Q: What surface of the target does this antibody Fv cover? The target is a YlxR domain-containing protein from Chloroflexota.

Target: MKGASRPDRSTAVTQTAKKKKGPRQKHVPQRTCVACRHTDAKRTLIRLVRDADARVHIDPTGKRNGRGAYLCNDPACWDQALRRHALERALRVSALHPDDLAALEAYARTLPSVTGVK

Starting Fv: VH: EVQLVESGGGLVKPGGSLRLSCAASGFTFSSYYMHWVRQTPEKRLEWVATIYKYGFLTYFPDSVKGRFTISRDNAKNSLYLQMNSLRAEDTAVYYCARLDTGLLENRSEGLDVWGQGTTVTVSS VL: DIVMTQTPLSLSVTPGQPASISCKSSQRLVDFDGNIYLNWYLQKPGQSPQLLIYYASKRFSGVPDRFSGSGSGTDFTLKISRVEAEDVGVYYCMQTLQYPQTFGGGTKVEIK

A model of the two together, with the target as the first chain:
Amino acid sequence: MKGASRPDRSTAVTQTAKKKKGPRQKHVPQRTCVACRHTDAKRTLIRLVRDADARVHIDPTGKRNGRGAYLCNDPACWDQALRRHALERALRVSALHPDDLAALEAYARTLPSVTGVK
Amino acid sequence: EVQLVESGGGLVKPGGSLRLSCAASGFTFSSYYMHWVRQTPEKRLEWVATIYKYGFLTYFPDSVKGRFTISRDNAKNSLYLQMNSLRAEDTAVYYCARLDTGLLENRSEGLDVWGQGTTVTVSS
Amino acid sequence: DIVMTQTPLSLSVTPGQPASISCKSSQRLVDFDGNIYLNWYLQKPGQSPQLLIYYASKRFSGVPDRFSGSGSGTDFTLKISRVEAEDVGVYYCMQTLQYPQTFGGGTKVEIK
Repeated sequence: MKGASRPDRSTAVTQTAKKKKGPRQKHVPQRTCVACRHTDAKRTLIRLVRDADARVHIDPTGKRNGRGAYLCNDPACWDQALRRHALERALRVSALHPDDLAALEAYARTLPSVTGVK
Repeated sequence: EVQLVESGGGLVKPGGSLRLSCAASGFTFSSYYMHWVRQTPEKRLEWVATIYKYGFLTYFPDSVKGRFTISRDNAKNSLYLQMNSLRAEDTAVYYCARLDTGLLENRSEGLDVWGQGTTVTVSS
Repeated sequence: DIVMTQTPLSLSVTPGQPASISCKSSQRLVDFDGNIYLNWYLQKPGQSPQLLIYYASKRFSGVPDRFSGSGSGTDFTLKISRVEAEDVGVYYCMQTLQYPQTFGGGTKVEIK
């Protein structure tokens, strides 16, 4: 069954069947990396979050409040996201704060090397 | 005037080391990613190294990985390439180049400023 | 690694005539953002390379409008509508889609 629409803020208890649209692709919604677009389970991606002050944090537990975006633990994805400003787009900021940029760059250095650019 | 000036090239025997420098002027150096690109005697261009604004992230092709190190000193507007265990195939003119990754619109993602190059010859 | 193949290796052109240079990549250079990560450079005799075209078709600042880039997928073209003496040199395409970033082998343009 294609994902049922959640009730809006409304708490109406209608028995209206969720609208079925064909064709049906049975899948679980997944988080995607903003750089490579691979769909993985949430726990295999690193969450980045923008807080109310437009500062950006690395959120390993996924529990910080704010707008989130996801990157693989792959240095190549971090290169693409940083160089191409994918985080700015996904987090809806005009620019990353310089201290946040430095922290993101430093964090990406800690990621394991992967094939391709080795 | 936006300018990059390389230095430190020379003649070295296989297995030797050299350190290249690149002096930047006329722009905010710490706001740019930097590349080293080399040109072989056959005039082929090869990307050699990338360093990010704050120097924490670096990337290399397999041909030089583990032998070359890239670094920068933003207070001195300087970029460096440490080349160890040099081989004959490392013989080239080495350029430093500025990568235009400007925030938002109209960035080129190209190497918009190049130095004049410094020649490295690795010969027995 | 993405292999970039340029043709021809050299080109002799009568002044004022058009020139066309081909660059073919071993895989598509489009990313999910819709941009094509293909640049063109010119290296004039005795000079460092200079950026001409980025994103396959956009002229860099100060580049004359007789230079134009086109293409998508894996096939790209640089055209010079009327070659001038200052256009002599070696032209290189470059992909920046992924590491290792790679150049084509170059196309030498000379005046007849």

A: It covers a largely helical, charged surface, including D79, R83, R84, H85 and the stretch from L101 to R109. All structures and binding effects here are computed, not measured. Binder residues are marked HC (heavy chain) or LC (light chain) and numbered sequentially along each chain; unmarked residues are the target's. Each variant builds on the template, the best design so far.

Q: HC Y54 and HC L57 flank E105, HC T101 touches R83 and H85, and LC Y99 hydrogen-bonds to D79. What does HC Y54H + HC L57K + HC T101E + LC Y99I do?

A: It is predicted to diminish binding greatly. No reliable pose emerges, and no single substitution can be blamed.

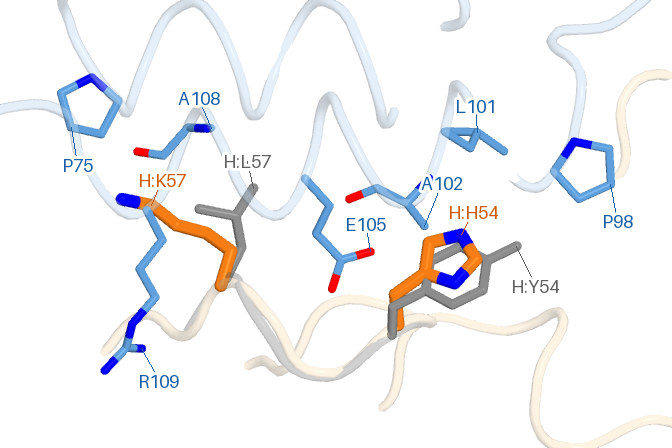
HC L57K and HC Y54H near L101, E105 and R109, with old side chains gray, new ones orange and target residues blue. Each close-up shows one of several predicted models, with close polar atoms joined by dashes; only those that persist from model to model count as bonds in the text.

Q: The backbone of HC G55 hydrogen-bonds to E105. What about HC G55Y?

A: The predicted effect is strongly negative. The pose is uncertain, but this turn may need glycine's flexibility or small size.

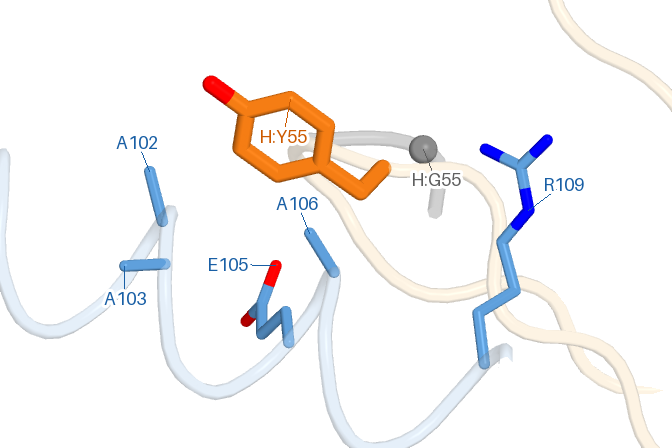
HC G55Y beside A102, E105 and A106.

Q: HC F56 rests against E105 and A106, its backbone bonding to E105 and R109. And HC F56G?

A: Predicted binding is about the same, so the template stays. The backbone bond to E105 survives, suggesting the ring is dispensable.

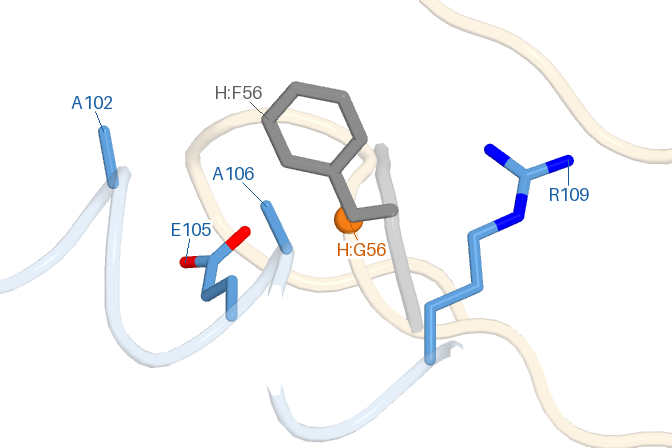
HC F56G beside E105, A106 and R109.

Q: HC L57 lies against E105, A108 and R109. How does HC L57Y fare?

A: This variant is expected to be a much weaker binder. It cannot be placed reliably; perhaps tyrosine is too bulky against this helix.

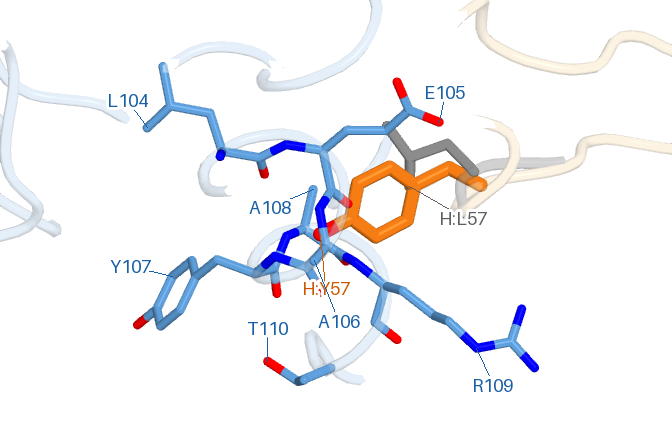
HC L57Y near E105, A108 and R109.

Q: HC Y52 hydrogen-bonds to D79 and touches L82 and E105. What follows from HC Y52E?

A: It is predicted to boost binding greatly and becomes the template. The glutamate makes no lasting contact, but the pose shifts: HC Y33 bonds to D79 and HC K53 forms a salt bridge with E105, while HC Y54 leaves L101 and A102. Removing the large ring probably lets the binder settle better.

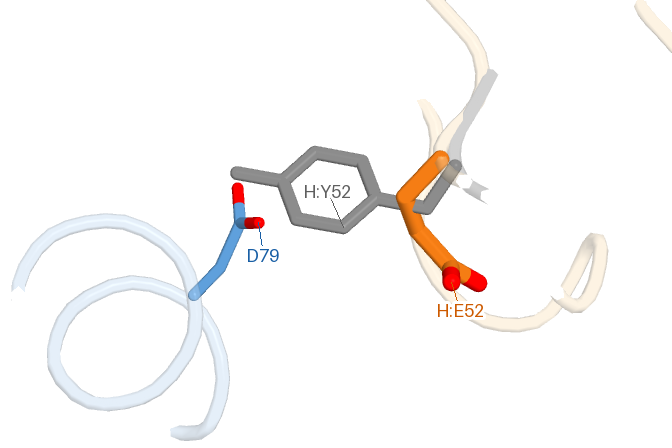
HC Y52E near D79.

Q: HC L103 has no persistent target contact. Does HC L103T matter?

A: The predicted effect is neutral, and the template keeps leucine. Threonine finds no steady partner either, which may explain this.

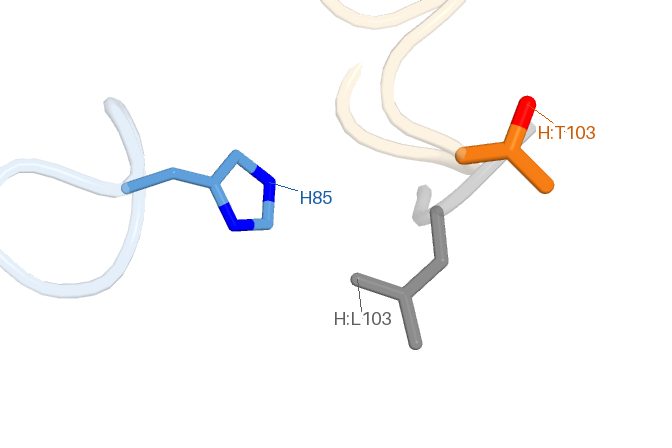
HC L103T near H85.

Q: HC E52 lacks a partner, and HC R107 now only grazes R83 and H85. What about HC E52S + HC R107P?

A: The predicted effect is strongly positive, and both enter the template. In another shifted pose, serine hydrogen-bonds to E105 and proline rests against R84 and H85. HC Y54 regains L101 and A102, though HC K53 loses its salt bridge. Each substitution may relieve repulsion, removing an acid near E105 or a base near R83, but their contributions cannot be separated.

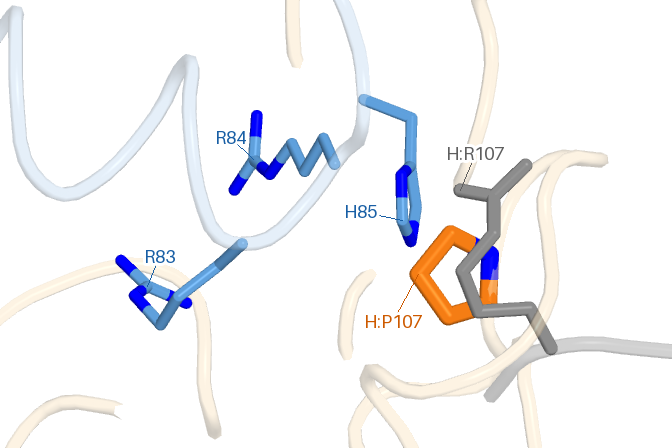
HC R107P beside R83, R84 and H85.

Q: HC Y33 bonds to D79, HC L104 and HC P107 touch H85, and HC E109 pairs with R83 and R84. What does HC Y33R + HC L104S + HC P107W + HC E109Q do?

A: A much weaker binder is expected. Arginine pairs with D79 but approaches the like-charged R83, serine loses contact, and glutamine cannot form salt bridges; tryptophan keeps proline's partners. A poorer charge match plausibly contributes.

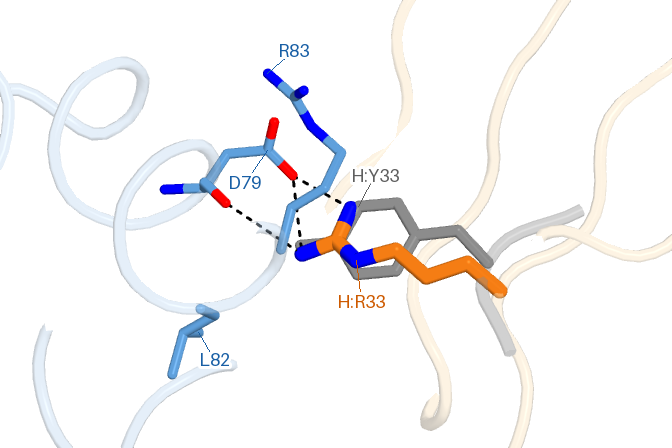
HC Y33R among D79, L82 and R83.

Q: HC S52 and HC F56 contact E105, HC N106 brushes R89, and HC P107 meets R84 and H85. And HC S52Y + HC F56I + HC N106Q + HC P107N?

A: Together they are predicted to diminish binding sharply. Isoleucine keeps the old contacts, glutamine has none, and asparagine bonds to the R83 backbone. Tyrosine returns to D79, while HC Y33 loses its bond there and HC G55 its bond to E105. The restored ring may disturb its neighbours, though this variant does not isolate it.

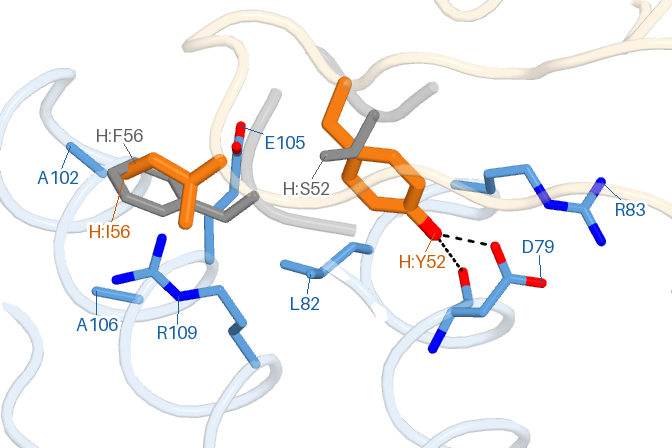
HC F56I and HC S52Y near D79, L82 and E105.

Q: HC S52 bonds to E105, HC T101 and HC E109 engage R83, and HC L104 touches H85, E88 and S94. How about HC S52G + HC T101W + HC L104I + HC E109D?

A: Here the predicted effect is strongly negative. Without a dependable pose, contacts cannot explain why.

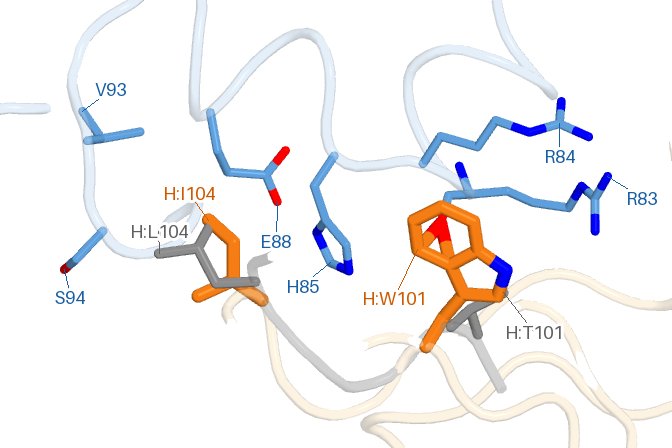
HC L104I and HC T101W near R83, H85 and E88.

Q: HC F56 lies along E105, A106 and R109, and HC L104 against H85, E88 and S94. What comes of HC F56E + HC L104Q?

A: Predicted binding hardly changes, and the template stands. The pose shifts, glutamate gains a salt bridge with R109, and glutamine makes only a backbone bond to H85. Gains and losses may cancel.

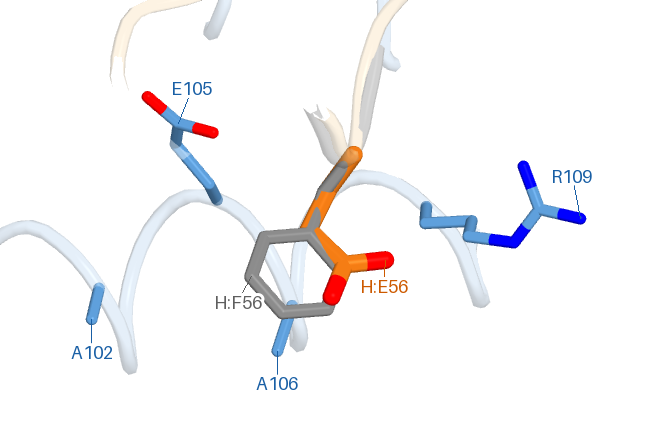
HC F56E beside E105, A106 and R109.

Q: HC S52 hydrogen-bonds to E105, and LC Y37 to R84. What about HC S52H + LC Y37E?

A: The pair is predicted to diminish binding greatly. No trustworthy pose results; crowding by histidine or losing the tyrosine against R84 could be responsible.

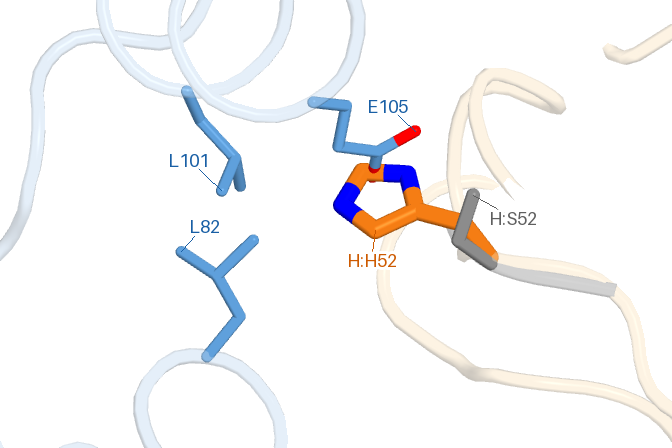
HC S52H near L82, L101 and E105.

Q: HC F56 touches the E105 helix, HC Y59 touches D79, and HC L103 and HC L104 now both contact H85. And HC F56Y + HC Y59V + HC L103T + HC L104N?

A: This variant is expected to be a stronger binder and becomes the template. Tyrosine keeps phenylalanine's contacts, valine meets V117, threonine grazes H85, and asparagine lies against H85 and E88. HC T58 gains a backbone-to-backbone bond with K118, and LC Y99 reaches V117. Engaging the target's tail may help, but no substitution earns the credit alone.

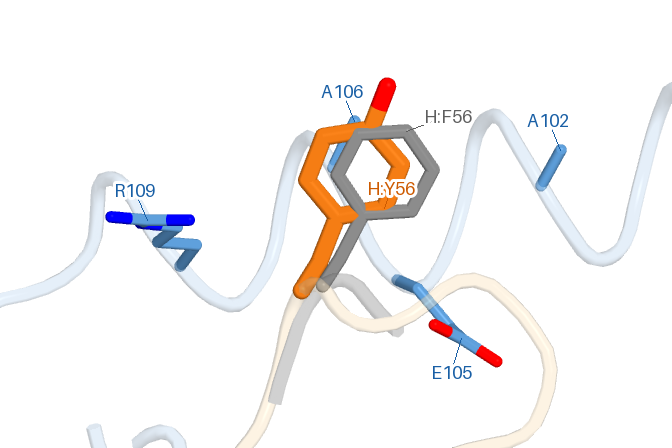
HC F56Y beside E105, A106 and R109.

Q: HC Y54 covers L101, A102 and E105, and LC F32 covers C36 and R37. What does HC Y54N + LC F32P do?

A: Its predicted effect is negative, so the template stays. Asparagine adds a hydrogen bond to E105 but loses L101, and proline loses C36. The new bond probably cannot offset the lost aromatic packing.

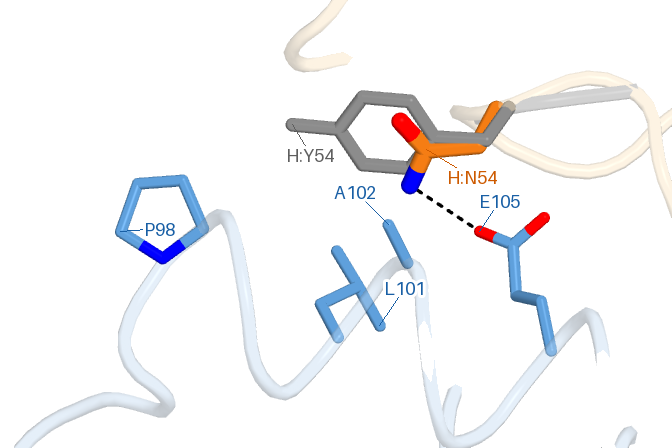
HC Y54N near L101, A102 and E105.

Q: Which design ranks highest overall?

A: The one carrying HC Y52S + HC F56Y + HC Y59V + HC L103T + HC L104N + HC R107P. It is expected to be a much stronger binder than the start, and its interface is confidently modelled.

Its sequence: VH: EVQLVESGGGLVKPGGSLRLSCAASGFTFSSYYMHWVRQTPEKRLEWVATISKYGYLTVFPDSVKGRFTISRDNAKNSLYLQMNSLRAEDTAVYYCARLDTGTNENPSEGLDVWGQGTTVTVSS VL: DIVMTQTPLSLSVTPGQPASISCKSSQRLVDFDGNIYLNWYLQKPGQSPQLLIYYASKRFSGVPDRFSGSGSGTDFTLKISRVEAEDVGVYYCMQTLQYPQTFGGGTKVEIK

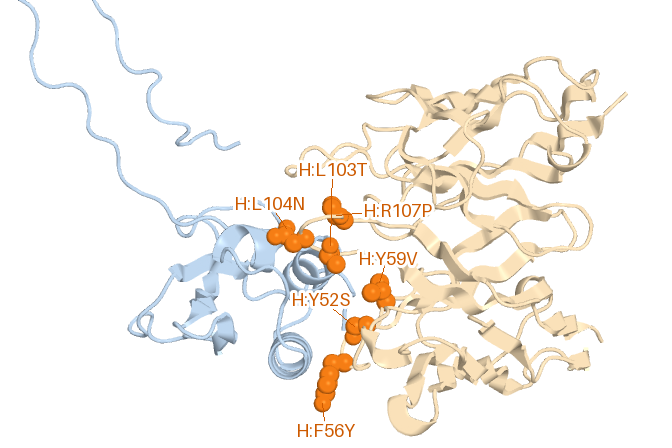
The whole complex, with the target pale blue, the binder pale orange and side chains that differ from the start as orange spheres.

Q: What does this target want from a binder?

A: Around E105, the predictions favor a compact loop offering backbone hydrogen bonds, with small, polar HC S52, glycine at HC 55, leucine at HC 57 and probably an aromatic at HC 54. HC 56 is tolerant.

Elsewhere the evidence comes from contacts and combined substitutions. It favors HC Y33 and LC Y99 bonding to D79, acidic HC E109 and LC D31 facing R83 and R84, LC F32 against C36, and HC V59 against V117. The predictions argue against bulky rings at HC 52, 55 and 57 and, more tentatively, against positive charge near R83.